Engineer: One leucine of the transcription elongation factor GreA meets our minibinder with both its side chain and its backbone.

The target is MGTHYITRKGYERLHEQLAELRAEQPLVRDRIAVARELGDLSENAEYHAAREEMTMLMYKIDSLEAKINSCRIVEEEEIDISSVRFFTKVTLMDLKQKKEKVFKLVSAEDMDIASGRISIQSPLAKGLIGKKVGEKTKITVPAGELEFEILKIEKYFDQQD

The starting binder is SGLEVLYVIIDHLPVEEQIRFLKEYVKEQLEEIEREGSPDAEEEAEFLRRNGQKYLDYLERQR

A model of the two together, with the target as the first chain:
Amino acid sequence: MGTHYITRKGYERLHEQLAELRAEQPLVRDRIAVARELGDLSENAEYHAAREEMTMLMYKIDSLEAKINSCRIVEEEEIDISSVRFFTKVTLMDLKQKKEKVFKLVSAEDMDIASGRISIQSPLAKGLIGKKVGEKTKITVPAGELEFEILKIEKYFDQQD
Amino acid sequence: SGLEVLYVIIDHLPVEEQIRFLKEYVKEQLEEIEREGSPDAEEEAEFLRRNGQKYLDYLERQR
Repeated sequence: MGTHYITRKGYERLHEQLAELRAEQPLVRDRIAVARELGDLSENAEYHAAREEMTMLMYKIDSLEAKINSCRIVEEEEIDISSVRFFTKVTLMDLKQKKEKVFKLVSAEDMDIASGRISIQSPLAKGLIGKKVGEKTKITVPAGELEFEILKIEKYFDQQD
Repeated sequence: SGLEVLYVIIDHLPVEEQIRFLKEYVKEQLEEIEREGSPDAEEEAEFLRRNGQKYLDYLERQR
């Protein structure tokens, strides 16, 4: 069970989402109750749809609760940019292609390839974590190796692009 | 190559997610190649389609 690093604002958003899901429970429960009063349950499409909705809703609630329980809130003061770590923006030199690339290390749910946001769990991020400016890293791929040099490390907090 | 960088970004994800990201990446890159219209655009697009398909075939075998 892995720790999920998150900002305080992100943690608050998860709790808001959980509250929204929990608020749906009595509404769906009432739909089930109303549908049951319409008679023949075996052929009652509304009854079966409402039961299925409740099952999915309960699954979503359980999943979100597990995620929240695995969270560790990270404050901006905890971010040390002397090395690559969670909540850093890293400028790299791709030594093979001679091009600069910029990546931001984020949680899996905030991943966005187009904006350079990569998951802390990705092979790329694992090769970068712990490295300092001026250090190099090699990452093995099926066709050979990728090699990067770390040029710059900056804070990337509250996801300000 | 951009596909190799994509590989090290998504390889940890469930295969279904990797397939989704690969298809989206290839589509976006093909649109970018067409938009730029460089002298090498057709060759670049063919290379991307061929190697993207090889990567997709690899992922489909792992389902």

Analyst: That is GreA's Leu124, hydrogen-bonded backbone to backbone with Val8 in the binder's first helix. Every structure here is computed, and every effect comes from comparing predicted interfaces rather than from measurement.

Engineer: Do Glu4 to Phe, Ile9 to Thr and His12 to Gln strengthen the binder's hold?

Analyst: No, predicted binding is far weaker, with no reliable pose. Ile9 originally lies against GreA's Phe103, Ile113, Ile118 and Leu124, a greasy patch that may suit polar threonine poorly.

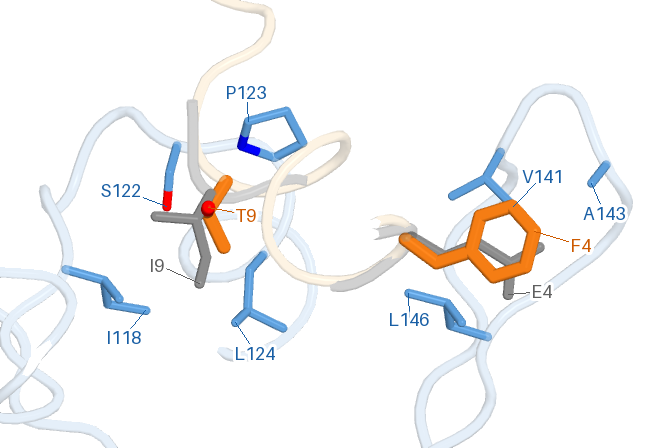
Glu4 to Phe and Ile9 to Thr overlaid on the earlier pose, with old side chains gray, new ones orange, and target residues including Leu124 and Leu146 blue. These views use one predicted model apiece and draw its polar contacts as dashes; the text counts only contacts that most of the models share.

Engineer: Do Glu4 to Asp, Leu6 to Ala and Ile9 to Val improve or worsen binding?

Analyst: They worsen it greatly in the prediction, and placement becomes uncertain. All shorten side chains, possibly withdrawing Leu6 from GreA's Ile113 and Glu4 from its Val141 and Leu146.

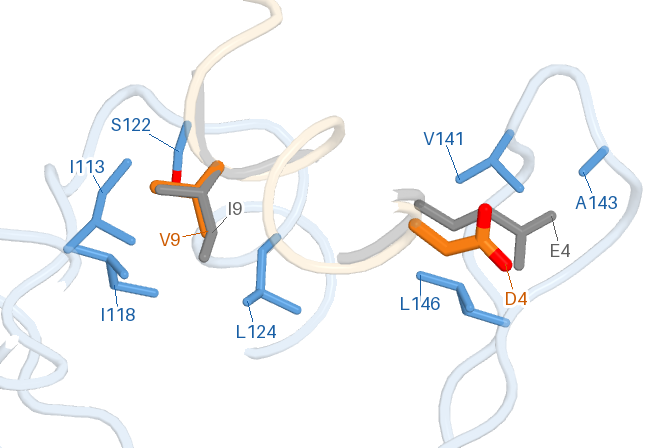
Ile9 to Val and Glu4 to Asp near target Ile118, Leu124 and Leu146.

Engineer: What's the outcome of Gly2 to His, Tyr7 to Leu, Val8 to Trp and His12 to Thr?

Analyst: A large predicted reduction, without a dependable pose. Val8 nestles against GreA's Leu124, Ile139 and Leu146, where tryptophan may be too bulky.

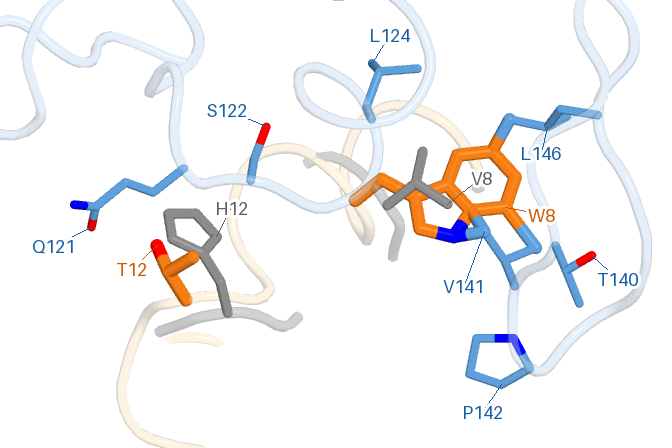
Val8 to Trp and His12 to Thr near target Ser122, Leu124 and Val141.

Engineer: With Glu4 to Leu, Val8 to Ala and Glu28 to Arg, does the mutant bind less or more avidly?

Analyst: More avidly, by prediction, so this becomes the best design so far. Leu4 lies along GreA's Ala143 to Leu146, a largely nonpolar stretch that plausibly prefers it to glutamate. Ala8 gives up the target's Ile139 and Leu146 but keeps the backbone bond. In the second helix, Arg28 reaches GreA's Ala114, where Glu28 had no stable partner. The credit can't be divided.

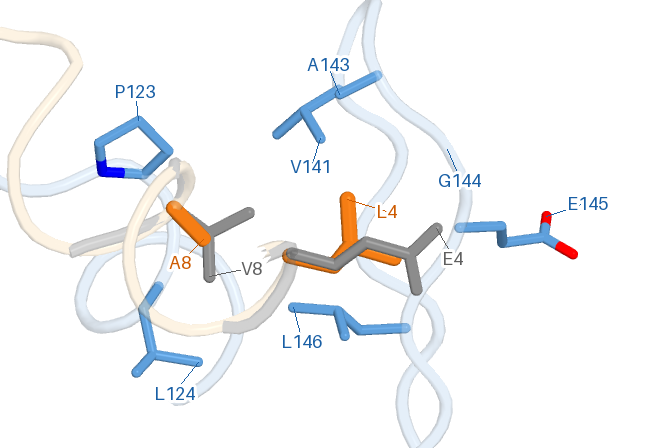
Val8 to Ala and Glu4 to Leu near target Leu124, Ala143 and Leu146.

Engineer: Were that design to carry Leu4 to Val, His12 to Phe, Phe21 to Glu and Arg28 to His, how would it fare?

Analyst: Likely on par, so these aren't kept. Phe12, in the loop after the first helix, adds GreA's Ala108, Met111 and Ser119. But Val4 loses the target's Glu145, Glu21 its Met111 and His28 its Ala114, so the effects may cancel.

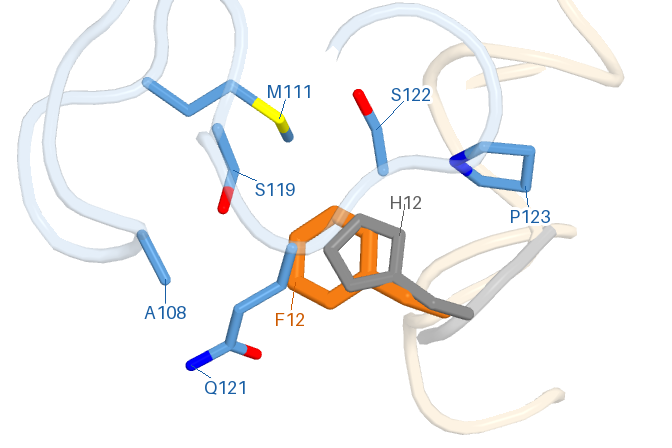
His12 to Phe near target Ala108, Met111 and Ser119.

Engineer: How would you describe the impact of Val5 to Ile, Tyr7 to Lys, Ile9 to Asn and His12 to Asp?

Analyst: Strongly negative, most likely, and no convincing pose emerges. Asparagine would bring an amide to GreA's Ile113, Ile118 and Leu124, whose side chains offer no hydrogen bonds.

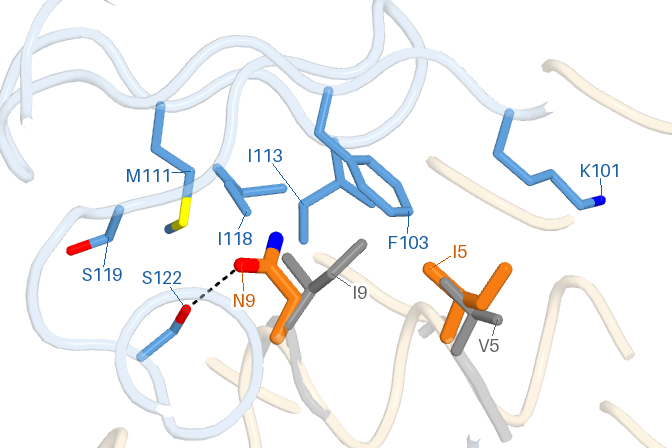
Ile9 to Asn and Val5 to Ile near target Phe103, Ile113 and Ile118.

Engineer: Do Ala8 to Asn, Ile9 to Leu and Ile10 to Tyr strengthen binding?

Analyst: No, modelled binding falls sharply and the pose is unresolved. Ile10 only grazes the target, whereas Ala8 sits against its Leu124, where a larger, polar group could disturb the backbone bond.

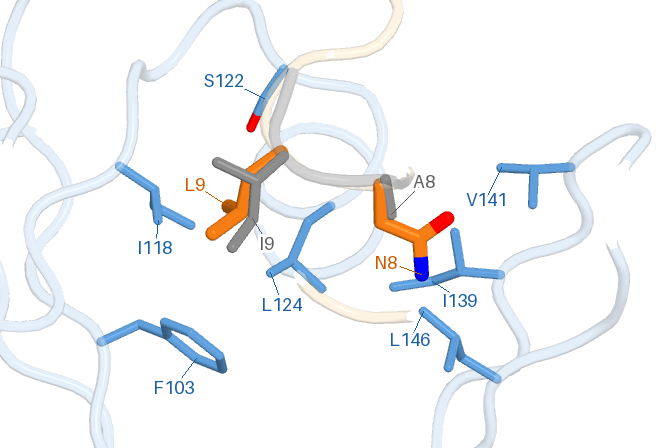
Ile9 to Leu and Ala8 to Asn overlaid on the earlier pose, near target Ile118 and Leu124.

Engineer: Do Gly2 to Ile, Leu6 to Glu and Leu13 to Lys improve or worsen things?

Analyst: They worsen predicted binding greatly, leaving no trustworthy pose. The leucines cover GreA's Ile113 and Met111, and charges there may be costly to bury.

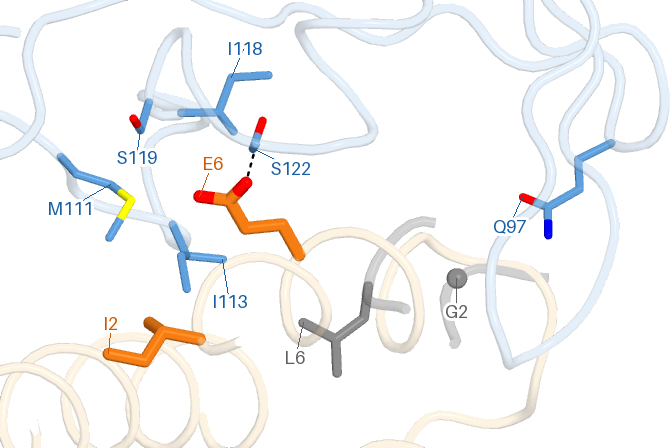
Leu6 to Glu and Gly2 to Ile near target Gln97 and Ile113.

Engineer: What comes of Leu4 to Gln, Leu6 to Phe and Ala8 to Met?

Analyst: A steep computed reduction, with placement uncertain. Methionine may crowd GreA's Leu124 and phenylalanine its Ile113, while glutamine makes position 4 polar.

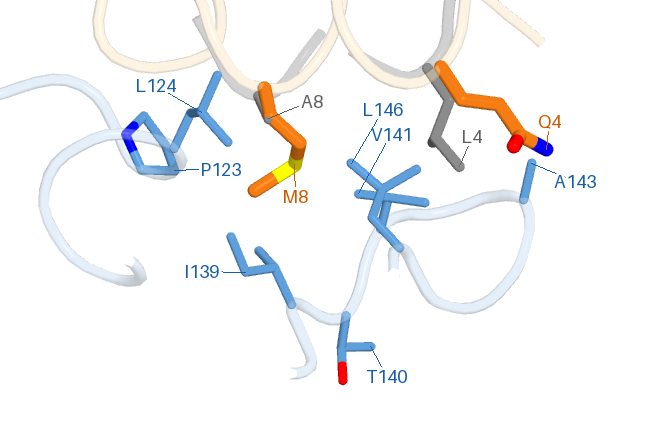
Ala8 to Met and Leu4 to Gln near target Leu124, Ala143 and Leu146.

Engineer: Is binding less or more avid with Tyr7 to Met, Phe21 to Gln, Glu31 to Ala and Asn51 to Gly?

Analyst: More avid, as modelled, making this the best design so far. Met7 keeps tyrosine's contacts with GreA's Val141, Pro142 and Ala143, and His12 regains its Pro123. Gln21 keeps the target's Ile113 but loses Met111, while positions 31 and 51 make no steady contact. These contacts don't clearly explain the gain.

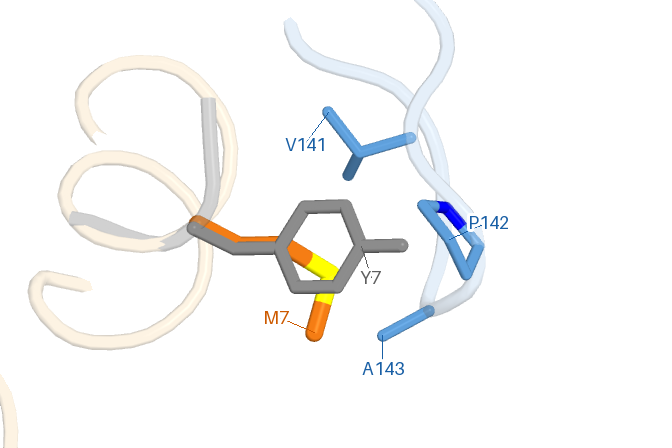
Tyr7 to Met near target Val141, Pro142 and Ala143.

Engineer: How would that design fare with Asp11 to Gln, His12 to Met, Gln21 to Asn and Arg28 to Lys?

Analyst: Likely worse. Gln11 stays on GreA's Pro123, but Met12 leaves it, Asn21 only skims its Ile113, and Lys28 loses its Ala114. The shorter reach at 21 and 28 may contribute.

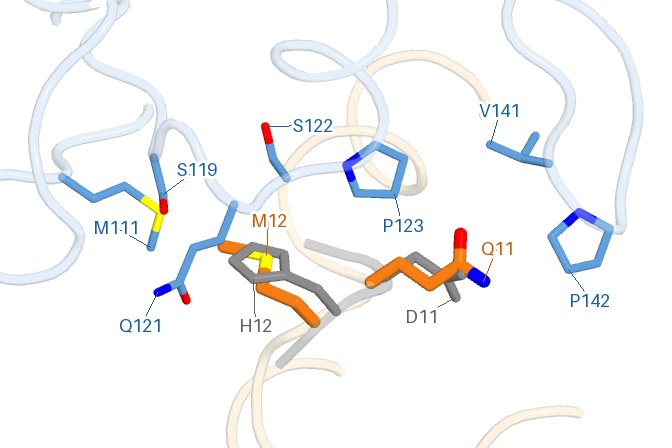
His12 to Met and Asp11 to Gln near target Gln121, Ser122 and Pro123.

Engineer: What's the impact of Leu4 to Phe, Ile9 to Val and Asp11 to Tyr?

Analyst: Very negative, most likely. Phe4 loses GreA's Val141 and Gly144, Leu13 leaves its Met111, and Val9 keeps isoleucine's partners with less bulk. Tyr11 gains a hydrogen bond to the target's Thr140 backbone and Arg28 a salt bridge with its Asp112, apparently without compensating.

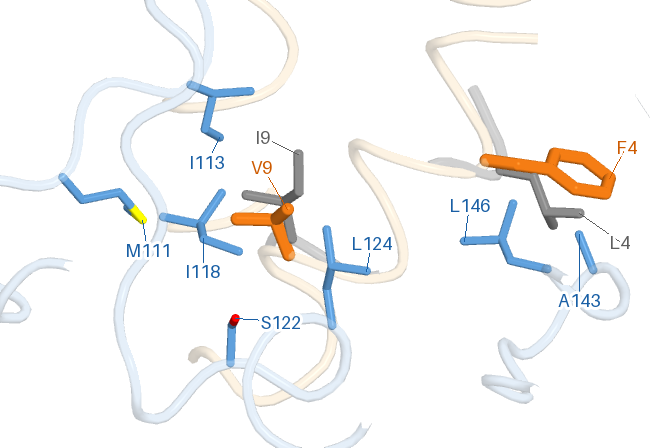
Ile9 to Val and Leu4 to Phe near target Ile118, Leu124 and Leu146.

Engineer: Do Val5 to Ile, Met7 to Leu, His12 to Asn and Leu13 to Ile strengthen the hold?

Analyst: No, it's predicted to be much weaker. Ile5 adds GreA's Phe148, but positions 7, 12 and 13 now only brush the target, suggesting a looser fit around its Ala143, Gln121 and Met111.

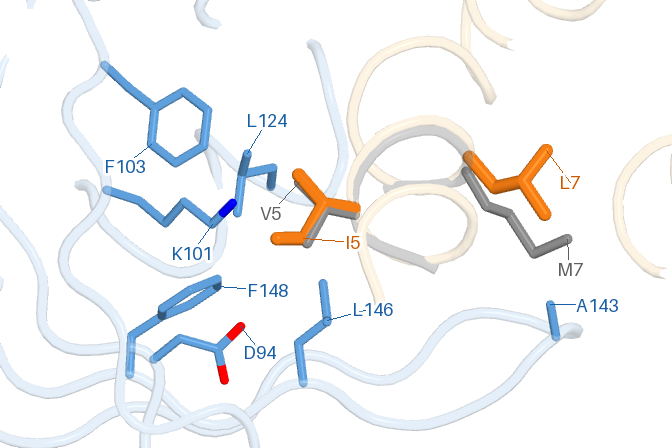
Val5 to Ile and Met7 to Leu near target Phe103, Ala143 and Phe148.

Engineer: Do Leu4 to Ala, Asp11 to Glu and Leu13 to Phe improve or worsen binding?

Analyst: They worsen it considerably in the model. Ala4 seems too short to cover GreA's Ala143 and Leu146. Glu11 reaches the target's Val141 and Pro142 as Met7 loses them, and Phe13 keeps its Met111.

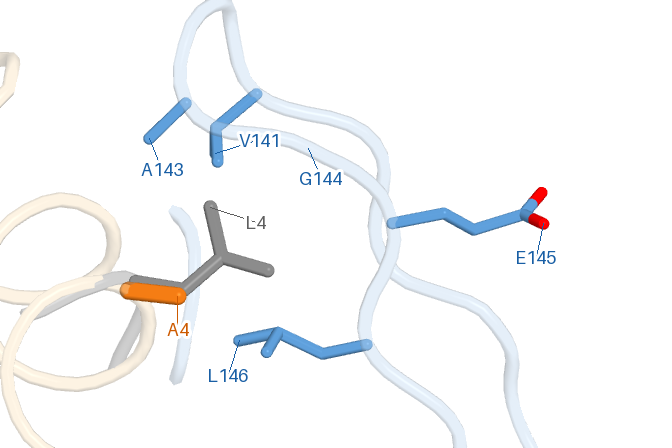
Leu4 to Ala near target Ala143, Gly144 and Leu146.

Engineer: What's the outcome of Leu4 to Arg, Met7 to Phe, Leu13 to Pro and Gln21 to Thr?

Analyst: A predicted reduction, in a different pose. Phe7 now meets GreA's Leu21, Met56 and Lys60, Thr21 hydrogen-bonds to its Tyr59, and Arg4 and Pro13 contribute little contact. Losing both leucines may make the original site less attractive.

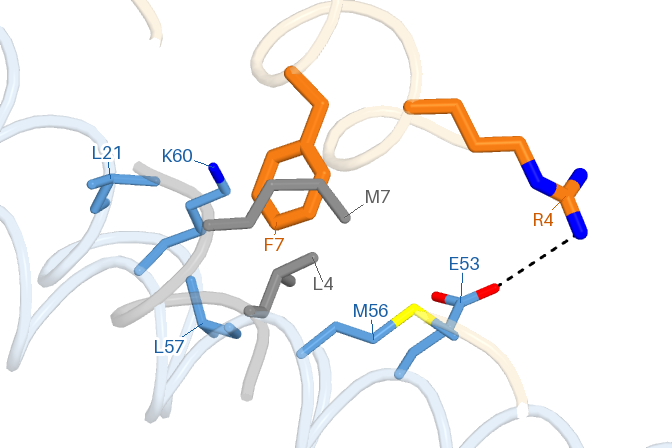
Met7 to Phe and Leu4 to Arg, with the old binder overlaid on the new pose, near target Leu21, Glu53 and Met56.

Engineer: Is binding less or more avid with Leu4 to Tyr, Ile9 to Leu and Asp11 to Glu?

Analyst: Less avid, by prediction. Tyr4 hydrogen-bonds to the backbone of GreA's Ala143 but loses its Val141, and Glu11 adds its Pro142. Leu9 keeps isoleucine's partners, so shape may matter, though the contacts don't settle it.

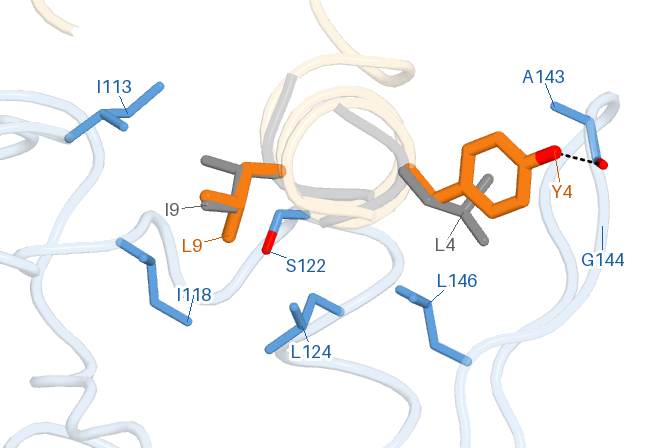
Leu4 to Tyr and Ile9 to Leu near target Ile118, Leu124 and Ala143.

Engineer: How would Leu4 to Tyr, Ile9 to Val, Asp11 to Tyr and Arg28 to Phe fare?

Analyst: Likely worse than the best design so far. Tyr4 makes the same hydrogen bond, Val9 and Phe28 keep the old partners, and Tyr11 adds GreA's Pro142. However, Met7 leaves that proline, Leu13 loses the target's Met111 and Gln21 its Ile113, perhaps outweighing the gains.

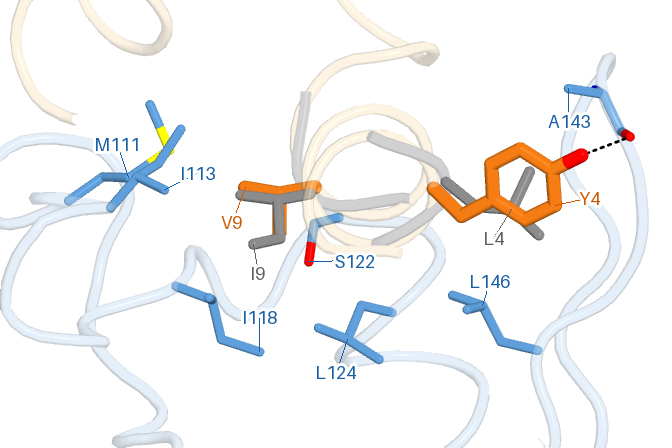
Ile9 to Val and Leu4 to Tyr near target Ile113, Leu124 and Ala143.

Engineer: What's the impact of Leu6 to Ile, Ala8 to Glu, Ile9 to Glu and Leu13 to Met?

Analyst: Severely negative, most likely, with no credible pose. Adjacent carboxylates would face GreA's Leu124 and Ile118, probably shedding water without finding a countercharge.

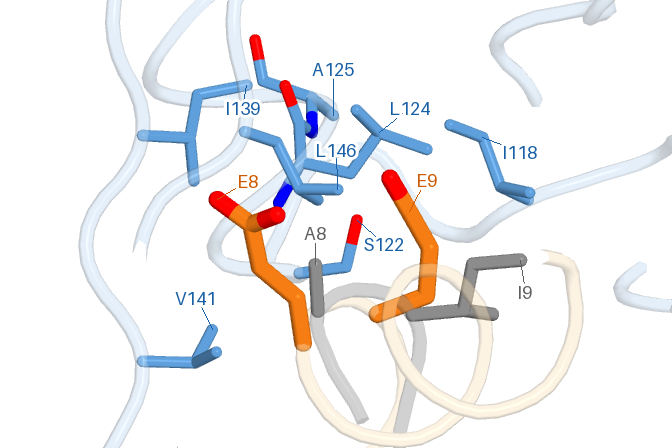
Ala8 to Glu and Ile9 to Glu overlaid on the earlier pose, near target Ile118 and Leu124.

Engineer: Do Ser1 to Gly, Ile10 to Gln and Arg28 to Glu strengthen binding?

Analyst: No, computed binding weakens. Positions 1 and 10 only graze the target either way, but Glu28 loses GreA's Ala114 and His12 its Pro123. The target's nearby Asp112 might disfavor glutamate.

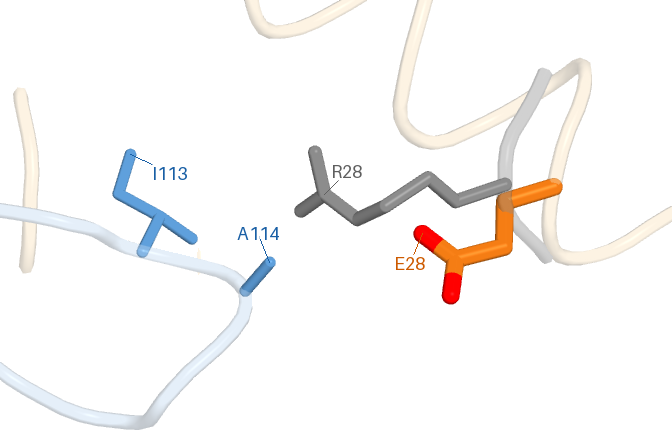
Arg28 to Glu near target Ile113 and Ala114.

Engineer: Which design is best overall, and what does this target want?

Analyst: The one carrying Leu4, Met7, Ala8, Gln21, Arg28, Ala31 and Gly51, predicted to bind far better than the start, with a confident interface.

Its sequence is SGLLVLMAIIDHLPVEEQIRQLKEYVKRQLAEIEREGSPDAEEEAEFLRRGGQKYLDYLERQR

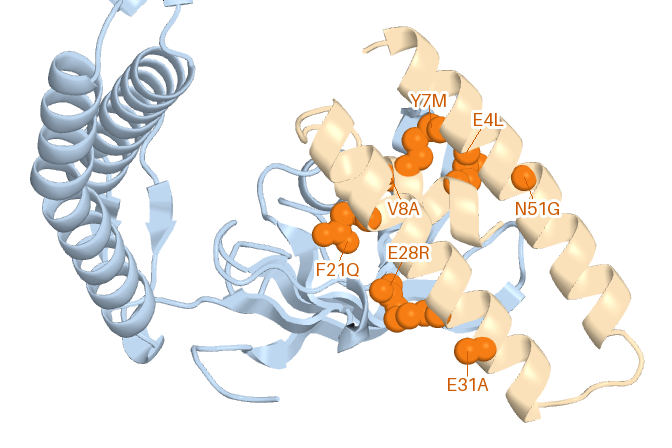
The final complex, with the target pale blue, the binder pale orange and side chains that differ from the start as orange spheres.

Analyst: The predictions favor a mostly nonpolar first helix: Leu4 and Val5 on GreA's Leu146, Leu6 on its Ile113, Met7 along its Val141 to Ala143, and Ile9 against its Ile113, Ile118 and Leu124. Position 8 appears best kept small, preserving the backbone bond to that leucine. Around the edge, Asp11 and His12 meet the target's Pro123 and Leu13 covers its Met111, while the long side chains of Gln21 and Arg28 reach its Ile113 and Ala114.

They disfavor bulk at 8, polar or charged groups at 6, 8 and 9, and trading nonpolar packing for peripheral hydrogen bonds. Because the substitutions all come in groups, each individual preference remains an inference.